# Fitting an antibody to a charged face of HPr

How can an antibody grip a surface where glutamates and an arginine lie among small hydrophobic patches and exposed backbone? That is the problem posed by this site on a bacterial HPr family phosphocarrier protein.

Target sequence: MREITYVLKAPMGLHGRPAGLLAGAAGKYKCAIEVGSPAKMVNAKRVIGVMALTLKQGNEVTMTFDGDDEEAAAAFFADFLEKNV

Starting antibody Fv: VH: QVQLVQSGAELKKPGSSVKVSCKASGYTLTDSFMNWVKQAPGQGLEWIGRIRPSDDKTHYNQDFKDKATLTVDKSTNTAYMELSSLRSEDTAVYYCARRLLGALADWGQGTLVTVSS VL: DIQMTQSPSTLSASVGDRVTITCKASENVFRWLSWYQQKPGKAPKLLIYGASNLQTGVPSRFSGSGSGTDFTLTISSLQPDDFATYYCGQLYSRPITFGQGTKVEVK

Predicted structure:
């Protein structure tokens, strides 16, 4: 199991286009991917759930990866968060 | 101001159990992951496991999965670690630590558990 | 499990010295590396998170660098308060693992 964290820098946080891009990319991996905060973690592959988190600029986001391709997914999202959110 | 205050030192006999408390103030327990760390006398740091207080989901170091049980009481803003079937090698200082920014940002003062016959 | 190896295990230094401690991970941990300071009888204290970010309230003489597998903690000018044991830790892969520690002691 892999875990990454990131402090959101984007003015809109994890909303709109970034949420859709995250969910779409997560769907390409076989492993279980969760995203959220300690208070609420959701399936990262479901865009509606991701947007419902209401994570804003300055909030810490956590992603977890559990399964066969977890290393590849974690590496991708480590870069994804830095570039998109 | 975040503060984690642990219960006091414990002197235990082999085969017994102990429950260490970690009371959080300055934040709501469900806003962070709570971790537990062992430090045997003169040794380094060993991660025991963590709990997500919002839904009690736990993850354990394999070395502790049959030793430690992590729980929370949200009504008292307190995390607990229970150690079962105590042996002399369980003698250590045990810390609770709050995860923030991908690190263990805030630590309790530690609880010495001594196991002796 | 990801093994964290610190160098040196013990370091003798004088006030004013530049102190460098290294931490090597057995696998890529990207930037999910943190540094902790511990004094006898006290809990560890977070110094650096995300390899290079200074925790609030930590003096600017502390800095961290590196990514992937090779990381460095630097104290630019050692102060009396800095004699302690230092640990690196990775929170990327479970189980979370720490280096064995580096004791910085008076020369």
């Amino acid at each position: 199991m892999r875990e990454i964290t990131y402090v959101l820098k984007a003015p809109m946080g994890l909303h709109g286009r970034p949420a859709g891009l995250l969910a779409g990319a997560a769907g390409k991996y076989k492993c279980a991917i969760e995203v959220g905060s300690p208070a609420k973690m959701v399936n990262a592959k479901r865009v509606i759930g991701v947007m419902a988190l209401t994570l804003k600029q300055g909030n810490e986001v956590t992603m977890t990866f559990d399964g066969d391709d977890e290393e590849a997914a974690a590496a991708f999202f480590a870069d994804f968060l830095e570039k998109n959110v | 101001q975040v503060q984690l205050v642990q219960s006091g030192a414990e002197l235990k006999k082999p085969g017994s159990s102990v429950k260490v408390s970690c009371k959080a103030s300055g934040y709501t327990l469900t806003d962070s992951f709570m971790n537990w760390v062992k430090q045997a006398p003169g040794q380094g740091l060993e991660w025991i496991g963590r709990i997500r207080p919002s839904d009690d989901k736990t993850h354990y170091n394999q070395d502790f999965k049959d030793k430690a049980t992590l729980t929370v009481d949200k009504s008292t803003n307190t995390a607990y670690m229970e150690l079962s079937s105590l042996r002399s090698e369980d003698t250590a200082v045990y810390y609770c630590a709050r995860r923030l920014l991908g690190a263990l940002a805030d630590w309790g003062q530690g609880t010495l558990v001594t196991v002796s016959s | 499990d990801i093994q964290m190896t610190q160098s040196p295990s013990t370091l003798s230094a004088s006030v004013g010295d530049r102190v460098t401690i290294t931490c090597k991970a057995s696998e890529n941990v990207f930037r999910w590396l943190s540094w902790y300071q511990q004094k006898p009888g006290k809990a560890p204290k977070l110094l650096i998170y995300g390899a290079s970010n200074l925790q609030t309230g930590v003096p600017s003489r502390f800095s961290g660098s590196g990514s992937g597998t090779d990381f460095t903690l630097t104290i630019s000018s050692l102060q009396p308060d800095d004699f302690a044991t230092y640990y690196c830790g990775q929170l990327y892969s479970r189980p979370i693992t720490f280096g064995q520690g580096t004791k910085v002691e008076v020369k």

Residues are numbered sequentially along each chain, not by an antibody scheme. All structures and outcomes here are computed rather than measured. Each variant is built from and compared with the best design so far, called the reference.

## Variant 1

Q: Heavy-chain Arg52 salt-bridges target Glu34 and rests against Met41. Light-chain Tyr92 covers target Arg2, Ile4 and Ala74 and pairs backbones with Glu3. Do heavy-chain p.Arg52Glu and light-chain p.Tyr92Phe strengthen or weaken the complex?

A: They are predicted to weaken it greatly. No reliable pose emerges, but repulsion between the new glutamate and target Glu34 is a plausible cause.

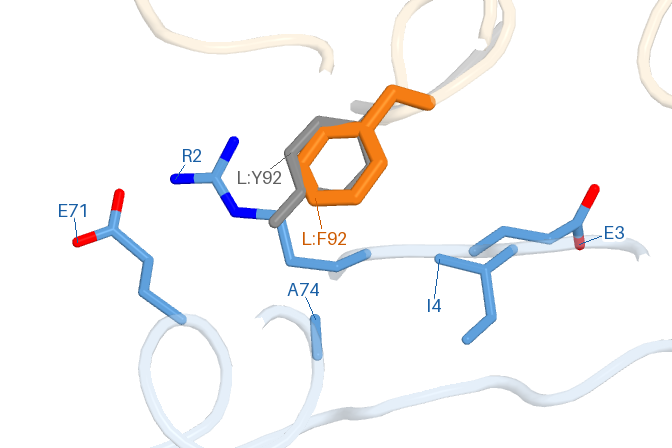
Light-chain p.Tyr92Phe overlaid on the reference pose, old side chain gray and new orange, with target Arg2, Ile4 and Ala74 in blue. These views use one predicted model apiece and draw its polar contacts as dashes; the text counts only contacts that most of the models share.

## Variant 2

Q: Heavy-chain Arg99 and light-chain Arg94 salt-bridge target Glu3, the latter also holding Met1, while light-chain Trp32 touches target Ile4. Would heavy-chain p.Arg99Lys with light-chain p.Trp32Glu and p.Arg94His be a gain or a loss?

A: A predicted gain, and this becomes the reference. Heavy-chain Lys99 keeps the bridge, light-chain Glu32 keeps the packing, and both hydrogen-bond to target Thr5. Light-chain His94 holds target Met1 but releases Glu3.

Heavy-chain Phe33 and light-chain Phe30 reach target Thr62 and Ala78, respectively, while light-chain Arg31 loses target Glu82. The added hydrogen bonds and packing may outweigh the lost salt bridges.

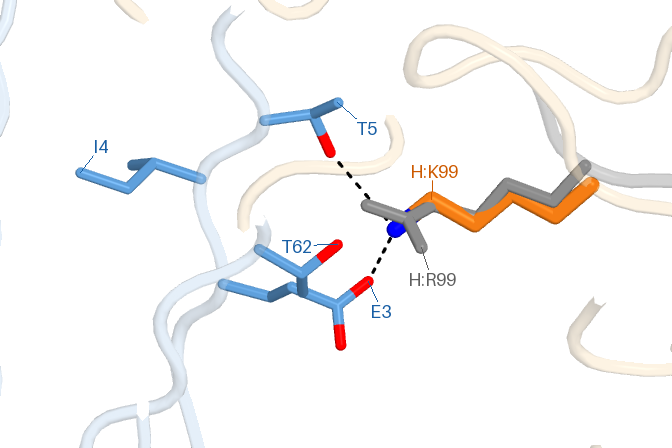
Heavy-chain p.Arg99Lys with target Glu3 and Thr5.

## Variant 3

Q: Heavy-chain Ser32 grazes target Pro38, and light-chain Ser93 grazes target Met1 and Arg2. Do heavy-chain p.Ser32Leu and light-chain p.Ser93Thr undermine what the reference does well?

A: Yes, they undermine predicted binding. The leucine adds no contact. The threonine packs against and hydrogen-bonds to target Arg2, but light-chain Glu27 loses its salt bridge to that arginine, possibly a poor trade.

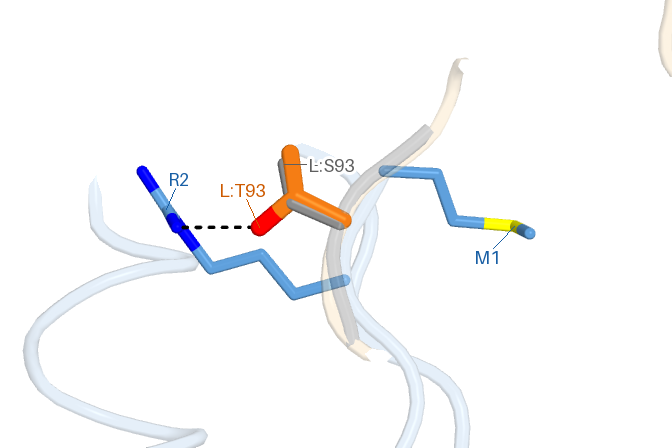
Light-chain p.Ser93Thr with target Met1 and Arg2.

## Variant 4

Q: Heavy-chain Arg50 salt-bridges target Glu3, and the backbone of heavy-chain Leu101 hydrogen-bonds to target Glu60. Do p.Arg50Lys and p.Leu101Ile make the antibody bind better?

A: No, it is predicted to bind far worse. Both contacts survive, but heavy-chain Phe33 loses target Thr62 and heavy-chain Lys99 loses target Thr5. Even conservative mutations may shift their neighbours.

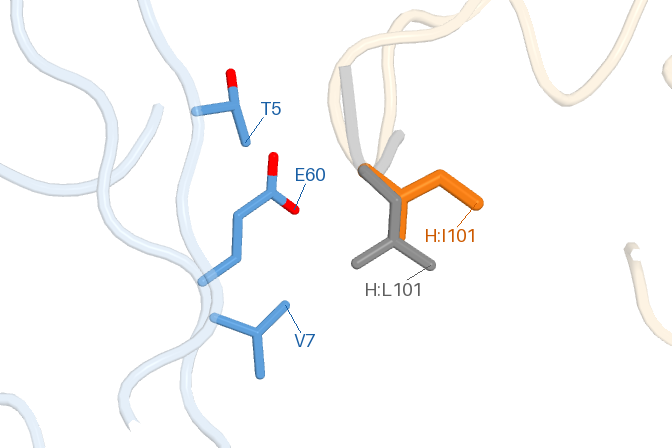
Heavy-chain p.Leu101Ile with target Thr5, Val7 and Glu60.

## Variant 5

Q: Heavy-chain Asp31 brushes target Pro38 and Ala39. Light-chain Glu27 bridges target Arg2 near Glu71, and light-chain Tyr92 covers target Arg2, Ile4 and Ala74. Do heavy-chain p.Asp31Tyr and light-chain p.Glu27Asp and p.Tyr92Glu strengthen or weaken the complex?

A: They weaken the modelled complex greatly. Heavy-chain Tyr31 meets target Ala39, and both new acids bridge target Arg2. The light chain's aromatic packing is gone, however, and charge pairing probably cannot replace it.

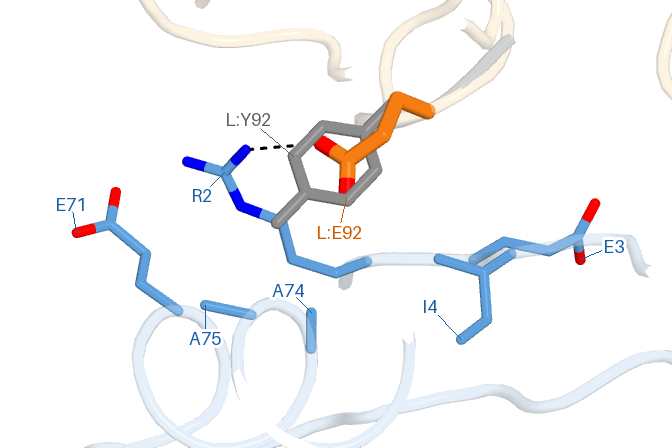
Light-chain p.Tyr92Glu with target Arg2, Ile4 and Ala74.

## Variant 6

Q: Heavy-chain Asp31 skims target Pro38 and Ala39, while heavy-chain His59 leans on target Met1. Would p.Asp31Val and p.His59Phe be a gain or a loss?

A: A predicted loss. The phenylalanine still meets target Met1, and light-chain His94 gains packing against target Glu3. The cost may lie in lost hydrogen bonds, from heavy-chain Thr30 and Lys99 to target Ala39 and Thr5, respectively.

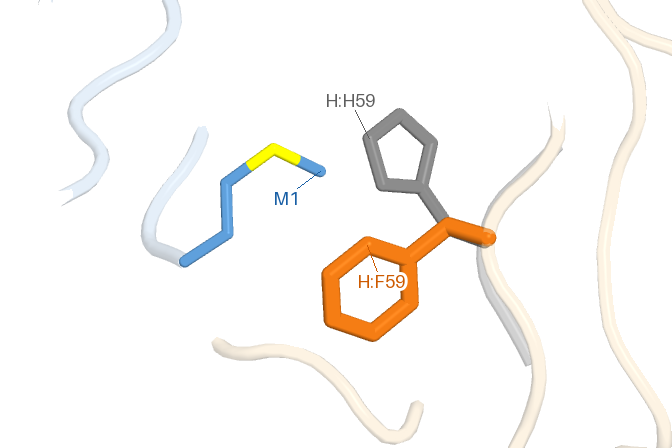
Heavy-chain p.His59Phe with target Met1.

## Variant 7

Q: Heavy-chain Arg52 engages target Glu34 and Met41, while light-chain Leu91 scarcely reaches target Glu3. Do heavy-chain p.Arg52Tyr and light-chain p.Leu91Lys undermine the reference?

A: Yes, severely, in the prediction. The tyrosine hydrogen-bonds along the target backbone from Ser37 to Met41, and the lysine stays marginal. Although further hydrogen bonds form elsewhere, losing the arginine's salt bridge and the bond between heavy-chain Thr30 and target Ala39 may matter more.

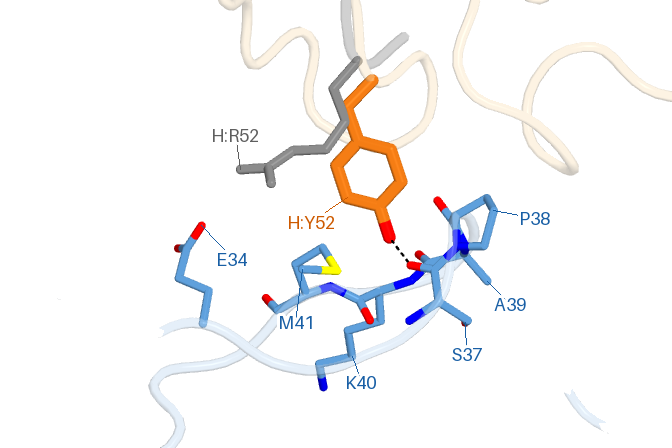
Heavy-chain p.Arg52Tyr with target Glu34 and Ser37 through Met41.

## Variant 8

Q: Heavy-chain Leu101 bonds to target Glu60, and light-chain Tyr92 lies across target Arg2, Ile4 and Ala74. Do heavy-chain p.Leu101Phe and light-chain p.Tyr92Arg improve binding?

A: No, computed binding worsens. Both positions keep their backbone bonds, but the arginine packs only against target Ile4. Light-chain Phe30 loses target Ala78 and light-chain Glu32 loses target Thr5, suggesting a looser fit.

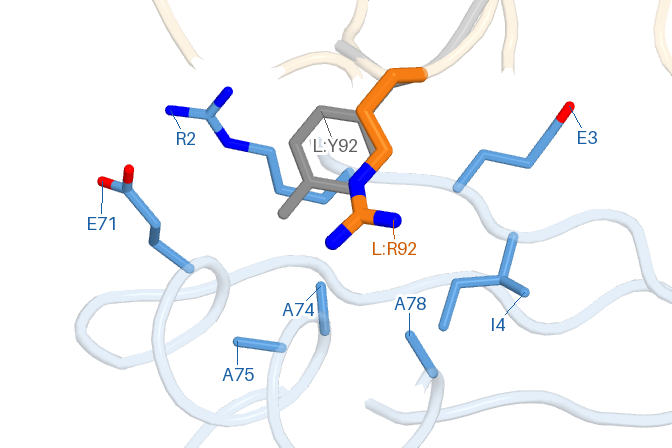
Light-chain p.Tyr92Arg with target Arg2, Ile4 and Ala74.

## Variant 9

Q: Light-chain Arg31 and Leu33 make no lasting contact with the target. Do p.Arg31His and p.Leu33Phe strengthen or weaken the complex?

A: They are predicted to strengthen it, and both join the reference. Neither new residue steadily touches the target. Heavy-chain Leu101 gains packing against target Glu60, while heavy-chain Lys99 loses target Thr5. These contacts do not clearly explain the gain.

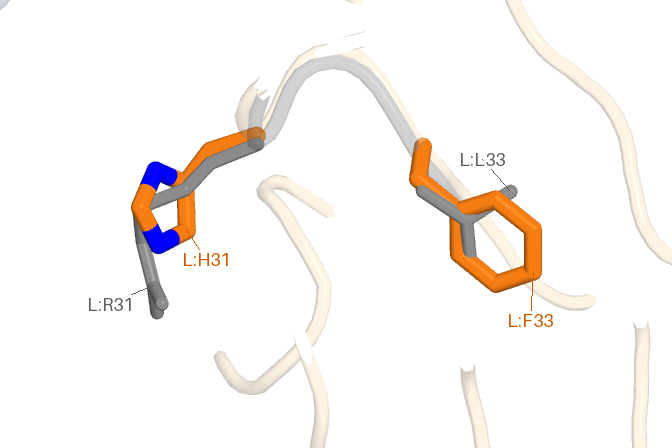
Light-chain p.Arg31His and p.Leu33Phe, with no target residue near enough to draw.

## Variant 10

Q: Heavy-chain Leu101 holds target Glu60, heavy-chain Gly102 brushes target Thr5, and light-chain Tyr92 covers target Arg2, Ile4 and Ala74. Would heavy-chain p.Leu101Tyr and p.Gly102Thr with light-chain p.Tyr92Asp be a gain or a loss?

A: A computed loss. Heavy-chain Tyr101 lies along target Thr5, Tyr6 and Val7, and Thr5 gains hydrogen bonds. But light-chain Asp92 trades aromatic packing for a bridge to target Arg2, and heavy-chain Thr30 releases target Ala39, which together may outweigh those additions.

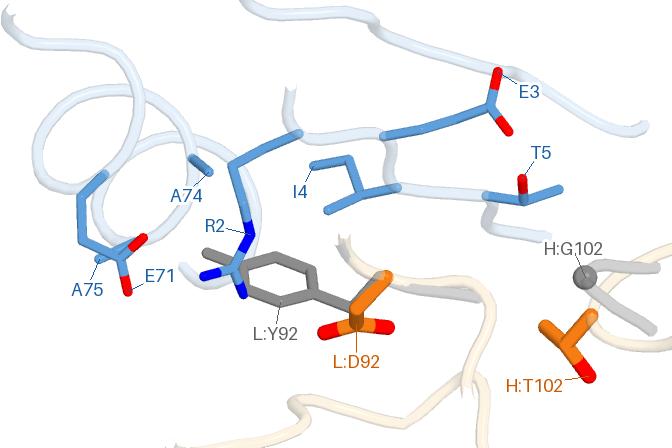
Light-chain p.Tyr92Asp and heavy-chain p.Gly102Thr with target Arg2, Ile4 and Thr5.

## Variant 11

Q: Heavy-chain Arg50 and Arg52 bridge target Glu3 and Glu34, respectively, and light-chain Tyr92 covers the patch around target Ile4. Do heavy-chain p.Arg50Gln and p.Arg52Asp with light-chain p.Tyr92Trp undermine the reference?

A: Yes, predicted binding falls sharply. The pose is too uncertain to assign contacts, but removing positive charges and adding an acid probably suits these glutamates poorly.

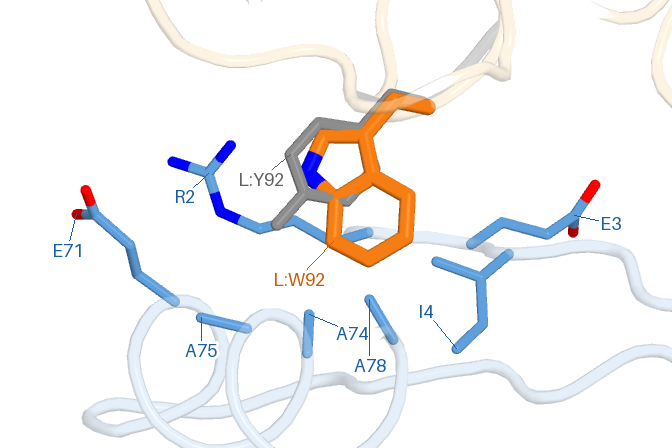
Light-chain p.Tyr92Trp overlaid on the reference pose, with target Arg2, Ile4 and Ala74.

## Variant 12

Q: Heavy-chain Leu100 grazes target Glu60, and light-chain Ser93 now packs against and hydrogen-bonds to target Arg2. Do heavy-chain p.Leu100Thr and light-chain p.Ser93Arg make the antibody bind better?

A: Yes, predicted binding goes up, and this becomes the reference. The threonine stays peripheral, the arginine lies against target Arg2 despite their like charges, and heavy-chain Leu101 loses its packing against target Glu60. The contacts leave the gain unexplained.

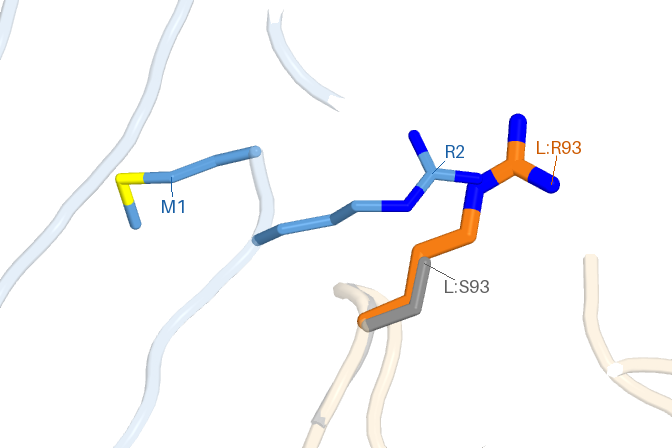
Light-chain p.Ser93Arg with target Met1 and Arg2.

## Variant 13

Q: Light-chain Glu32 touches target Ile4 and bonds to the Thr5 backbone, while light-chain His94 holds target Met1. Do p.Glu32Leu and p.His94Arg strengthen or weaken the complex?

A: They weaken the modelled complex greatly. The arginine regains its bridge to target Glu3, and heavy-chain Lys99 regains target Thr5. The leucine packs against target Ile4 and Thr5, but its side chain cannot hydrogen-bond. That loss, with heavy-chain Phe33 leaving target Thr62, may explain the drop.

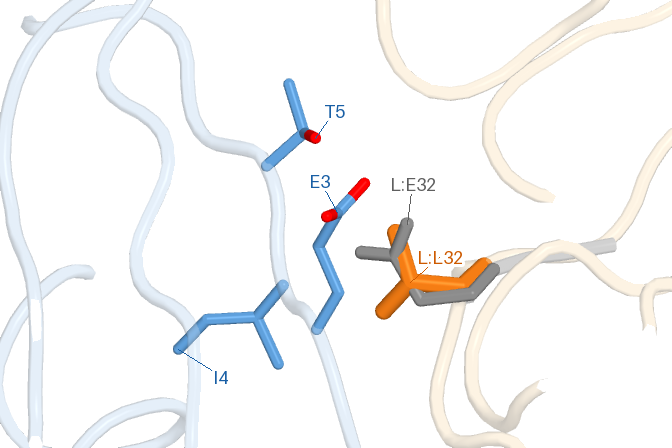
Light-chain p.Glu32Leu with target Ile4 and Thr5.

## Variant 14

Q: Heavy-chain Phe33 rests on target Pro38 and Thr62, and heavy-chain Leu101 bonds to target Glu60. Would p.Phe33Glu and p.Leu101Asp be a gain or a loss?

A: A predicted loss. Those contacts vanish, as does the backbone bond to target Ala39. The new acids sit near target Glu3 and Glu60, respectively, so repulsion likely contributes.

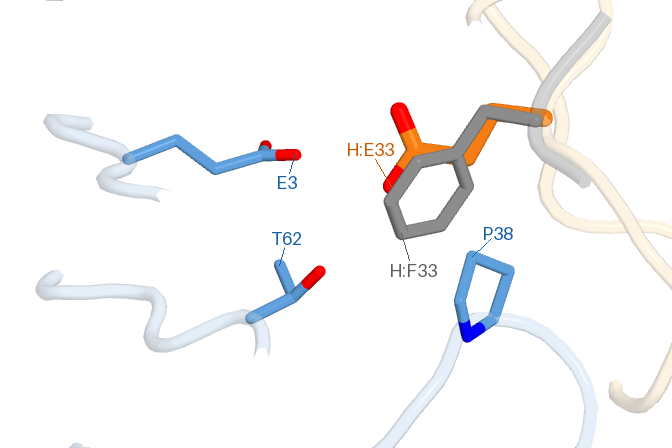
Heavy-chain p.Phe33Glu with target Glu3, Pro38 and Thr62.

## Variant 15

Q: Heavy-chain Leu101 bonds to target Glu60, light-chain Leu91 skims target Glu3, and light-chain Arg93 lies against target Arg2. Do heavy-chain p.Leu101Ala and light-chain p.Leu91Arg and p.Arg93Glu undermine the reference?

A: Yes, computed binding is far worse. Light-chain Arg91 and Glu93 bridge target Glu3 and Arg2, respectively, but the alanine loses the bond to target Glu60. Stripping water from the new charges may cost more than their bridges return.

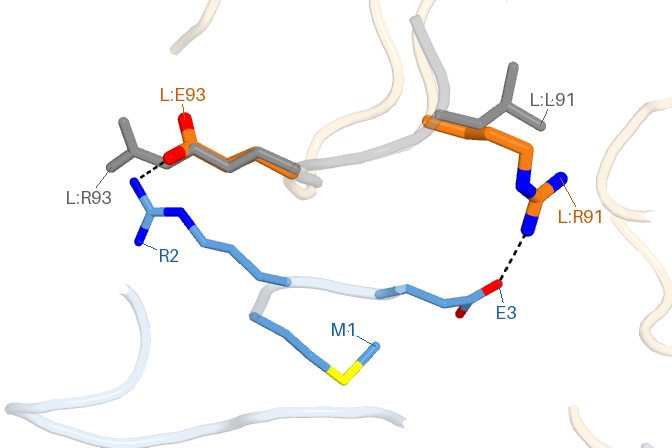
Light-chain p.Arg93Glu and p.Leu91Arg with target Met1, Arg2 and Glu3.

## What the predictions favor

Variant 12 is the best overall, with predicted binding far better than the start. It carries heavy-chain p.Arg99Lys and p.Leu100Thr, and light-chain p.Arg31His, p.Trp32Glu, p.Leu33Phe, p.Ser93Arg and p.Arg94His.

Final sequence: VH: QVQLVQSGAELKKPGSSVKVSCKASGYTLTDSFMNWVKQAPGQGLEWIGRIRPSDDKTHYNQDFKDKATLTVDKSTNTAYMELSSLRSEDTAVYYCARKTLGALADWGQGTLVTVSS VL: DIQMTQSPSTLSASVGDRVTITCKASENVFHEFSWYQQKPGKAPKLLIYGASNLQTGVPSRFSGSGSGTDFTLTISSLQPDDFATYYCGQLYRHPITFGQGTKVEVK

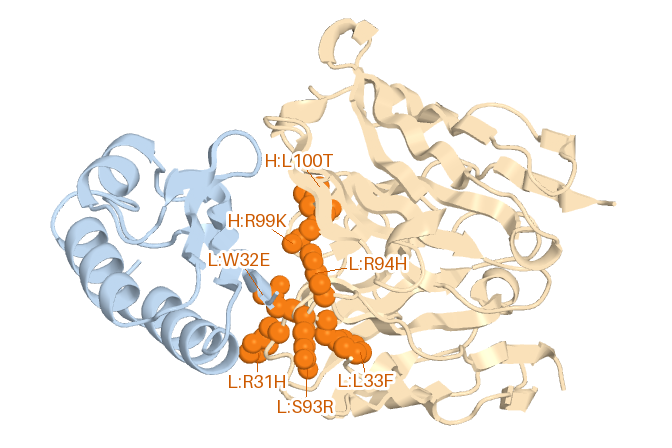
The final complex, target pale blue and antibody pale orange, with side chains that differ from the start as orange spheres.

Because no mutation is tested alone, preferences at single positions are inferences. The predictions favor positive heavy-chain side chains facing the target's acids: Arg50 and Lys99 for target Glu3, and Arg52 and Lys57 for target Glu34. They also favor aromatic packing, with light-chain Tyr92 over target Arg2, Ile4 and Ala74, light-chain Phe30 on the target helix, and heavy-chain Phe33 against target Pro38 and Thr62.

Hydrogen bonds involving backbone complete the fit, from heavy-chain Thr30 and Leu101 and light-chain Glu32, Tyr92 and His94. The predictions argue against acids at heavy-chain 33, 52 or 101, charges at light-chain 91 or 92, and replacing heavy-chain Leu101. An added salt bridge is not enough by itself to recommend a mutation, especially where existing packing or hydrogen bonds are lost.